The target was the chaperone NapD from Bacillaceae.

Target sequence: MVISGIYIETIPGEAYKAAEALREIDGVEVHHIEDDFKIVLTIEAETISKSFEIAETFKPINGILTICLAYSNFEEEPAYQEAVGNK

Starting binder sequence: SKKLSKKERRKLYKRLGIEAAKIMIIVIKKAKPGESPEEIMAKIMPEVEKLLDEMPPEPMNVGVFFIYYDVKTGKYPFPYAKPFPNYKKKNQ

This is the structural model for those sequences.
């Protein structure tokens, strides 16, 4: 599994509405809302590619201005595992 | 072996994801007009180091990414990524 840390900025005053929409997306958990425009969430997915697909669904949500990938683990990715000799 | 269980890894990675995203809040509060990505990162490196000290010693491959997507322009103005495989804790 891959867990990605995501930071989102919205139009001021629109974070709670955007968070409601974000919570409807499978694999998304909203953890923190600050100053009515800053959202901290995580995406849990099977792969990092799937995490990016989920994050792409954030783009049309009303009020979202920026989407920042801050963190992701990728040690369980098959290509990475082979590259580091975990055989 | 000293490897974390799958349940323990899930909990750790979720916590790290939350804390890494909160570092972006710190970046915004400390950023000044005209600062480069490198200058901004230097302000937050102490918090990044604390976060990295919580990672398992090995084999762990995580990325701290500050990959910024601007919805209005459709562009990535700050494409910063720093992978931290086998991070060694800060020496005294």
């Amino acid at each position: 599994m891959v867990i990605s840390g995501i930071y989102i900025e919205t139009i001021p005053g629109e974070a709670y509405k955007a968070a409601e929409a974000l919570r409807e997306i499978d694999g998304v958990e909203v953890h923190h809302i600050e100053d009515d425009f800053k959202i901290v969430l995580t995406i849990e997915a099977e792969t990092i590619s799937k995490s990016f697909e989920i994050a792409e669904t954030f783009k049309p949500i009303n009020g979202i201005l920026t989407i920042c990938l801050a963190y992701s683990n990728f040690e369980e990715e098959p290509a990475y595992q082979e590259a580091v000799g975990n055989k | 072996s000293k490897k974390l269980s799958k349940k323990e890894r899930r909990k750790l990675y979720k916590r790290l994801g939350i804390e890494a995203a909160k570092i972006m809040i710190i970046v915004i509060k400390k950023a000044k007009p005209g600062e480069s990505p490198e200058e901004i990162m230097a302000k937050i490196m102490p918090e990044v180091e604390k976060l990295l000290d919580e990672m398992p010693p090995e084999p762990m491959n995580v990325g701290v990414f500050f990959i910024y997507y601007d919805v209005k322009t459709g562009k990535y103005p700050f494409p910063y990524a720093k992978p931290f495989p086998n991070y060694k804790k800060k020496n005294q």

All structures and binding changes described here were computed predictions, not measurements.

## Variant 1

The first edits were Ala20→Val/Met24→Arg/Gly63→Tyr. On the binder's first helix, Ala20 had touched target Ala70 and Tyr71, and Met24 target Tyr7 and Cys68. On its first strand, Gly63 had shared a backbone hydrogen bond with target Ser72. When modeled, the combination appeared to impair binding severely. No reliable pose emerged. Crowding or a buried charge was plausible, but no single edit could be blamed.

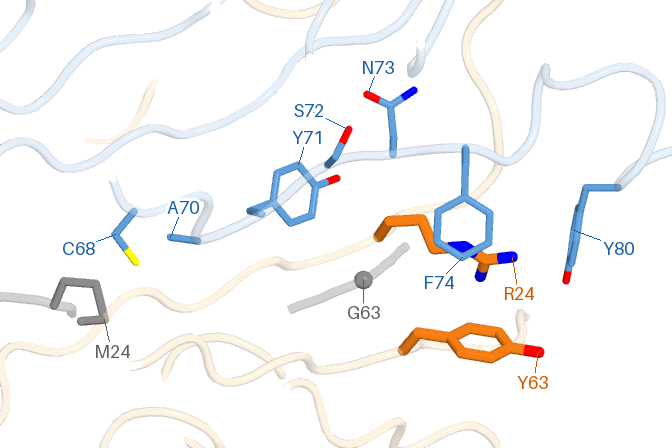
Gly63→Tyr and Met24→Arg on the earlier pose near target Cys68, Ala70 and Ser72, with old side chains gray, new ones orange and target residues blue. Here and below, any dashes link polar atoms that lie close in one sampled model; a bond that most other predictions lack is treated as absent in the text.

## Variant 2

In Lys6→Tyr/Lys22→Tyr/Val71→Ser, the two helix lysines had grazed target Met1 and rested on target His32, respectively. The binder's loop residue Val71 had lain against target Ile64, Leu65 and Ile67. Predicted binding seemed far weaker than for the starting design. The binder could not be placed with confidence, so no contacts explained the loss.

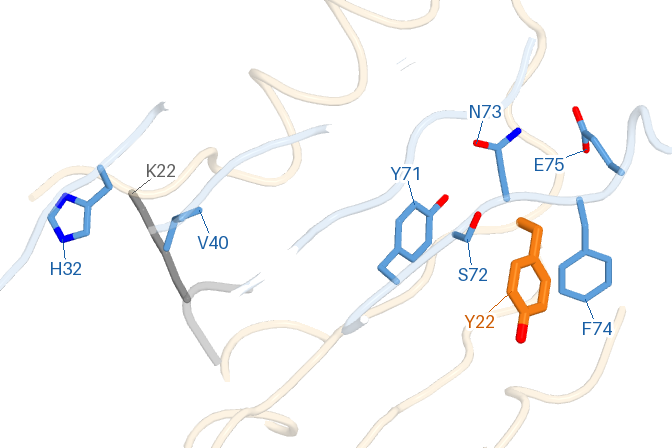
Lys22→Tyr on the earlier pose, with target His32 and Val40.

## Variant 3

Next came Arg10→Lys/Asp70→Gly/Val71→Ala. The binder's Arg10 had touched target Met1 and formed a salt bridge with target Glu44, while its Asp70 had grazed target Leu65, the backbone partner of binder Val71. Introducing these edits was predicted to leave binding about the same, and they were not kept. Lysine preserved the charge and the bridge. Binder positions 70 and 71 lost steady contact, perhaps offset by new contacts as the pose shifted.

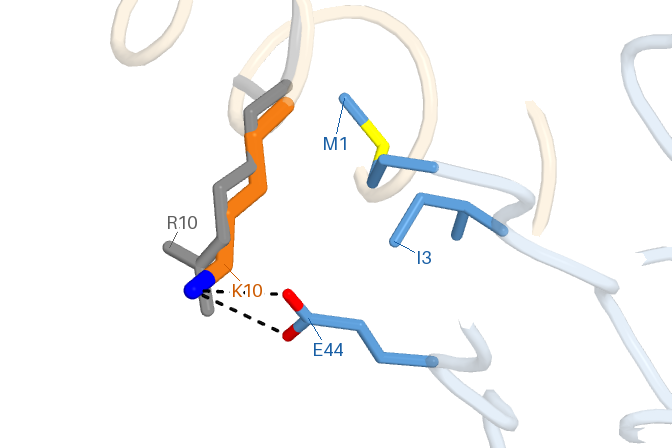
Arg10→Lys with target Met1, Ile3 and Glu44.

## Variant 4

Ala20→Thr/Phe84→Met changed the alanine facing target Ala70 and Tyr71, plus a second-strand residue with no steady target contact. The modeled pair appeared to weaken binding greatly, and no dependable pose remained. Threonine, like valine, branches close to the backbone, so the space at binder position 20 may have been too tight for either.

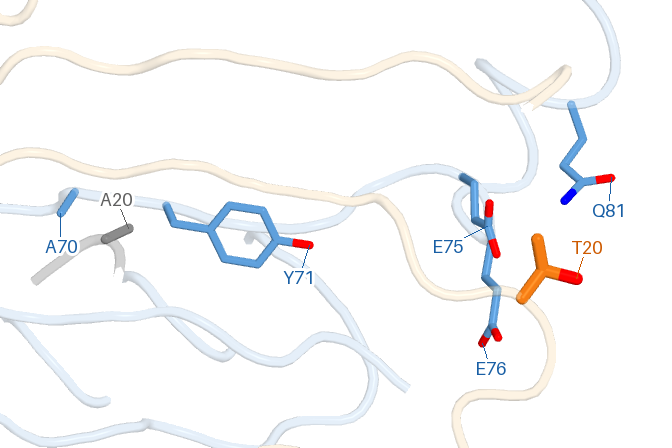
Ala20→Thr on the earlier pose, with target Ala70 and Tyr71.

## Variant 5

Ala20→Thr/Asn61→Asp/Ile67→Leu changed that alanine and two residues making backbone hydrogen bonds: Asn61 to target Phe74 and Glu75, and Ile67 to target Leu69. Computed binding seemed far weaker than for the starting design, again without a trustworthy pose. Suspicion of a branched residue at binder position 20 grew, although it had not been tested alone.

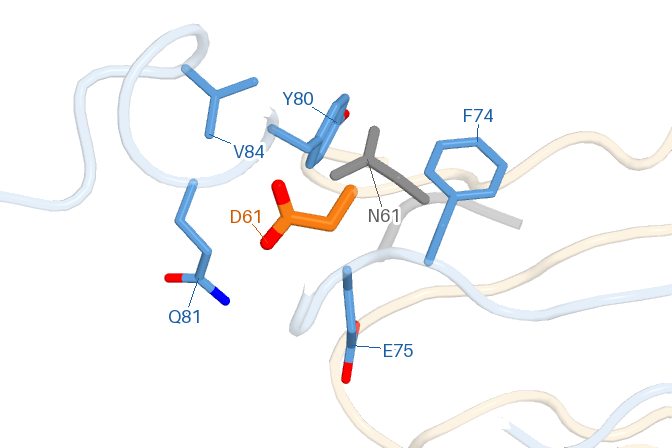
Asn61→Asp on the earlier pose, with target Phe74 and Glu75.

## Variant 6

In Ala21→Thr/Pro79→Lys/Pro83→Leu, the helix alanine had sat against target Tyr7 and Val40. On the binder's second strand, Pro79 had made no steady contact and Pro83 had brushed target Phe74. Introducing the three was predicted to raise binding greatly, making this the best design so far.

Thr21 kept the alanine's partners and added target Ala70, Lys79 hydrogen-bonded to the backbone of target Lys87, and Leu83 met target Tyr80 and Gln81. Fuller packing and a wider interface probably helped, though the contributions could not be separated.

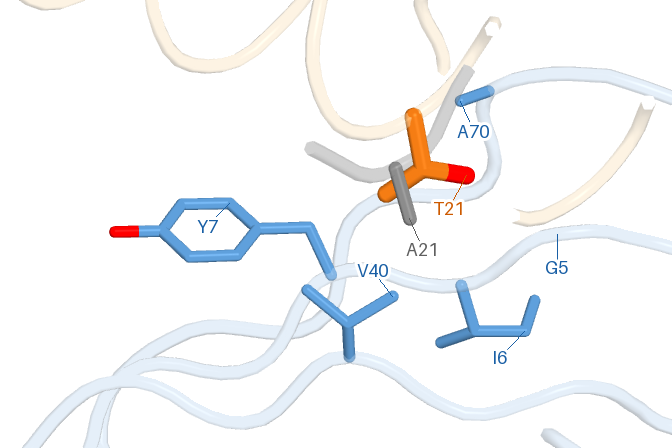
Ala21→Thr with target Tyr7, Val40 and Ala70.

## Variant 7

Arg9→Lys/Tyr68→Thr replaced a helix arginine salt-bridged to target Glu75 and a strand tyrosine lying on target Thr66 and Cys68. In the model, the pair appeared to enhance binding, and both edits were carried forward. Lys9 only brushed target Met1, and Thr68 lightly touched target Thr66, Ile67 and Cys68. These sparser contacts did not explain the gain, though threonine generally suits a strand.

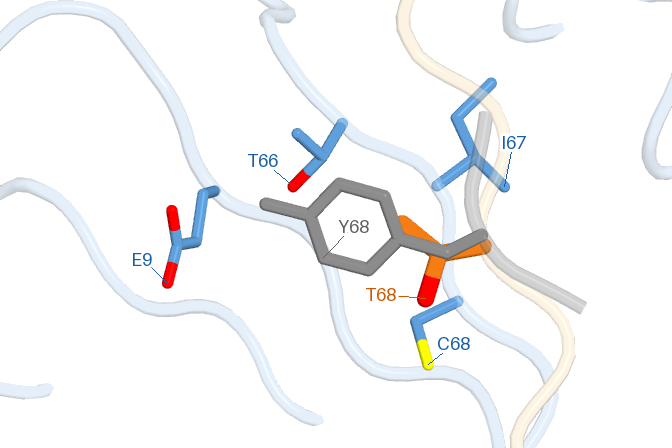
Tyr68→Thr with target Thr66, Ile67 and Cys68.

## Variant 8

Phe66→Val/Thr68→Tyr/Lys79→Asn altered both binder strands. Phe66 had leaned on target Cys68, Thr68 had skimmed the same stretch, and Lys79 had by now only grazed target Val84 and Lys87. Predicted binding seemed far lower than for the best design so far. Tyr68 regained target Cys68, but Val66 scarcely reached target Leu69 and Asn79 had no steady partner. Either the lost packing or the returning tyrosine could have contributed.

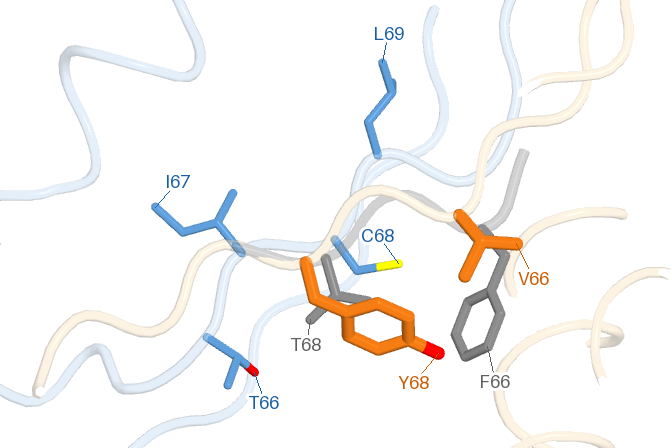
Thr68→Tyr and Phe66→Val with target Thr66 through Leu69.

## Variant 9

In Phe65→Leu/Pro85→Ala, the strand phenylalanine had spanned target Leu69 through Ser72 and reached Tyr80 and Val84 on a target helix. The loop proline had brushed target Phe74. Introducing the pair was expected to lower binding, and it was dropped. Leu65 kept the backbone bond to target Ala70 but lost target Ser72, Tyr80 and Val84, suggesting that the ring's reach mattered, though the proline edit may have contributed.

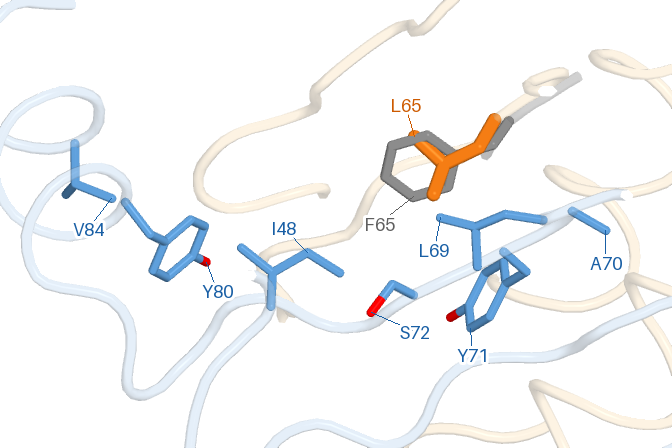
Phe65→Leu with target Leu69, Tyr71, Tyr80 and Val84.

## Variant 10

The edits were Leu52→Tyr/Ile67→Leu/Tyr69→Thr. Leu52, on the binder's second helix, had grazed target Tyr71. Binder Ile67 had touched target Leu69 and Val84, and binder Tyr69 target Lys59 and Ile67. As modeled, the set appeared to impair binding sharply. Both strand positions kept their backbone bonds, but Thr69 lost the tyrosine's packing, Leu67 lost target Val84, and Tyr52 made no steady contact. Strand pairing apparently needed side-chain support.

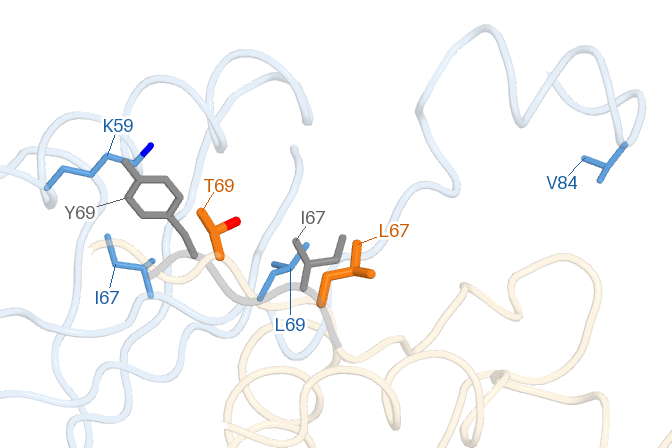
Ile67→Leu and Tyr69→Thr with target Lys59, Ile67, Leu69 and Val84.

## Variant 11

In Lys9→Arg/Ile26→Lys/Ile67→Leu, the binder's Lys9 had brushed target Met1, its Ile26 had lacked steady contact, and its Ile67 had touched target Leu69 and Val84. Computed binding seemed roughly level with the best design so far, which stayed in place. The helix edits gained no contacts, and Leu67 held target Leu69 while losing target Val84. That tolerance pointed toward Tyr52 or Thr69 as the previous variant's problem.

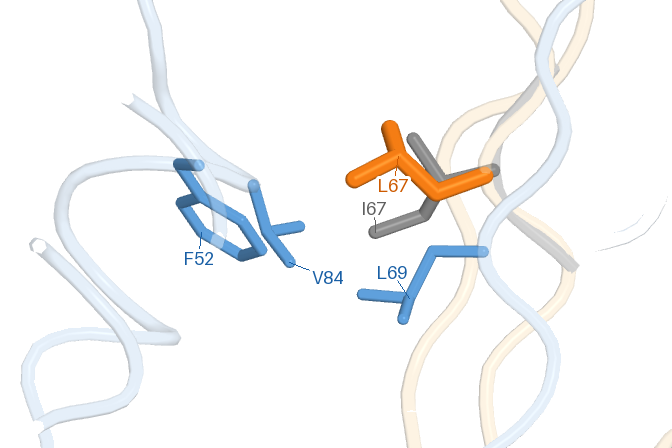
Ile67→Leu with target Phe52, Leu69 and Val84.

## Variant 12

The lone edit Asp70→Val changed a residue at the end of the binder's first strand that had only grazed target Leu65. Introducing it was predicted to lower binding greatly. Valine brushed target Ile67, the pose shifted, and binder Asn61 lost its hydrogen bonds and packing with target Phe74. Since glycine had been tolerated here alongside other edits, valine's branched, nonpolar bulk seemed a likelier cause than the missing charge.

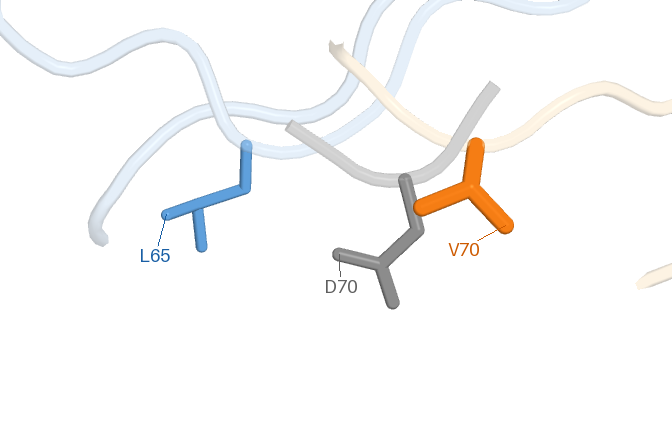
Asp70→Val with target Leu65.

## Variant 13

Lys79→Phe/Pro85→Trp put aromatic rings at two peripheral sites, where the lysine had skimmed target Val84 and Lys87 and the proline target Phe74. The modeled pair appeared to leave binding essentially unaffected and was not kept. Trp85 lay against target Pro78, while Phe79 found no steady partner. Lysine thus seemed dispensable at binder position 79.

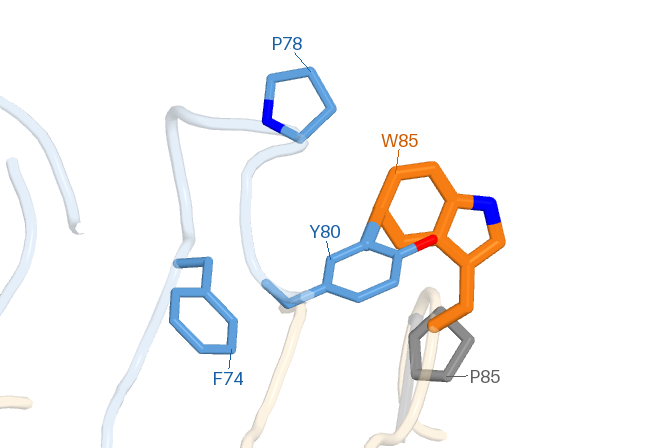
Pro85→Trp with target Phe74, Pro78 and Tyr80.

## Variant 14

In Tyr13→Ala/Leu83→Tyr, the helix tyrosine had covered target Met1, Ile3 and Asn73, and the strand leucine had rested on target Tyr80. Predicted binding seemed far weaker than for the best design so far, and the pose became uncertain. Removing one ring may have left a cavity, or adding the other may have crowded the target helix.

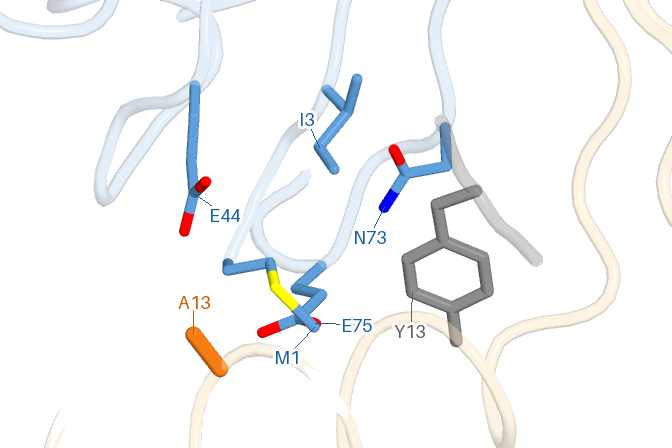
Tyr13→Ala on the earlier pose, with target Met1, Ile3 and Asn73.

## Variant 15

Phe84→Met returned alone, at a second-strand position without steady target contact. Introducing it was predicted to raise binding, and it was carried forward. Methionine made no steady contact either, but neighboring Pro85 settled against target Phe74, suggesting an indirect effect on the binder's shape. This further implicated Ala20→Thr in variant 4, although the background differed.

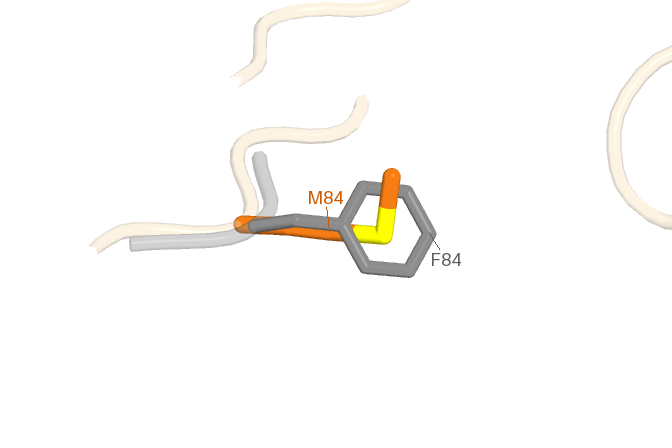
Phe84→Met, with no target residue close enough to draw.

## Variant 16

Pro37→Ala/Pro56→Ile/Phe66→Leu replaced prolines in the second helix and a loop, neither in steady target contact, and the phenylalanine lying on target Cys68. When modeled, the set appeared to enhance binding, and it became the best design so far. Ala37 and Ile56 stayed off the interface, and Leu66 only brushed target Cys68 and Leu69. The contacts left the gain unexplained.

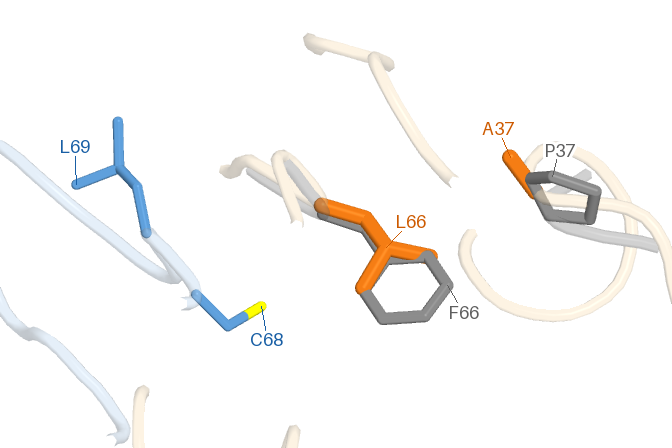
Phe66→Leu and Pro37→Ala, with target Cys68 and Leu69.

## Variant 17

Lys14→Asp reversed the charge of a helix residue that had touched target Ile3 and His31 and formed a salt bridge with target Glu29. Computed binding seemed lower than for the best design so far, and the edit was dropped. Asp14 hydrogen-bonded to target Thr42 but sat near the like charge of target Glu29. Trading attraction for repulsion probably outweighed the new bond.

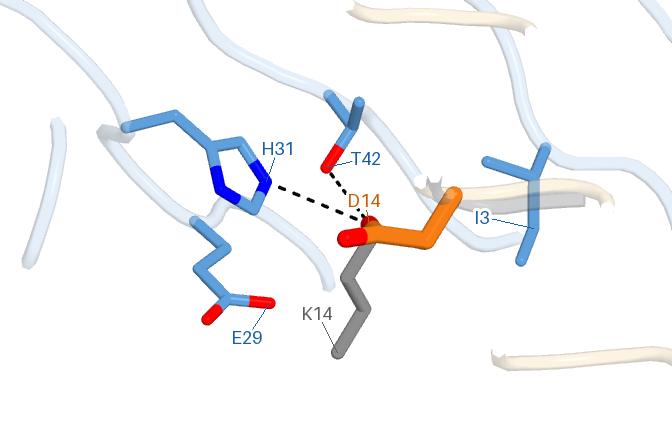
Lys14→Asp with target Ile3, Glu29, His31 and Thr42.

## The resulting design

Variant 16 was the best overall, with a confidently modeled interface and predicted binding far above the start. It carried Arg9→Lys/Ala21→Thr/Pro37→Ala/Pro56→Ile/Phe66→Leu/Tyr68→Thr/Pro79→Lys/Pro83→Leu/Phe84→Met.

Final binder sequence: SKKLSKKEKRKLYKRLGIEATKIMIIVIKKAKPGESAEEIMAKIMPEVEKLLDEMIPEPMNVGVFLITYDVKTGKYPFKYAKLMPNYKKKNQ

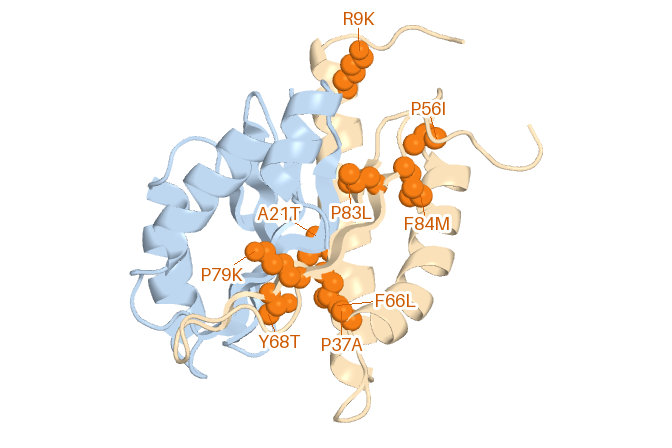
The whole final complex, with the target pale blue, the binder pale orange and side chains that differ from the start as orange spheres.

## What the predictions favored

The predictions favored a binder that paired a strand with the target's and laid a helix across the neighboring strands. Binder positions 61, 63, 65, 67, 69 and 71 made the backbone hydrogen bonds, running from target Phe74 back to Leu65. Aromatic side chains seemed preferred at 65, which bridged the target's strand and helix, and at 69, against target Lys59 and Ile67. Binder position 67 accepted isoleucine or leucine, and the best design had leucine at 66 and threonine at 68.

On the binder's helix, the favored pattern was a positive charge at 10 and 14, facing target Glu44 and Glu29, an aromatic ring at 13, and a small alanine at 20 against target Tyr71. Threonine at 21 and nonpolar methionine at 24 covered target Tyr7. At the interface's edge, binder Leu83 met target Tyr80, and methionine at 84 seemed to help indirectly.

The clearest things to avoid, each modeled alone, were aspartate at binder position 14 and valine at 70. Grouped edits argued more tentatively against branched residues at 20 and against shrinking the aromatic side chains at 13, 65 and 69.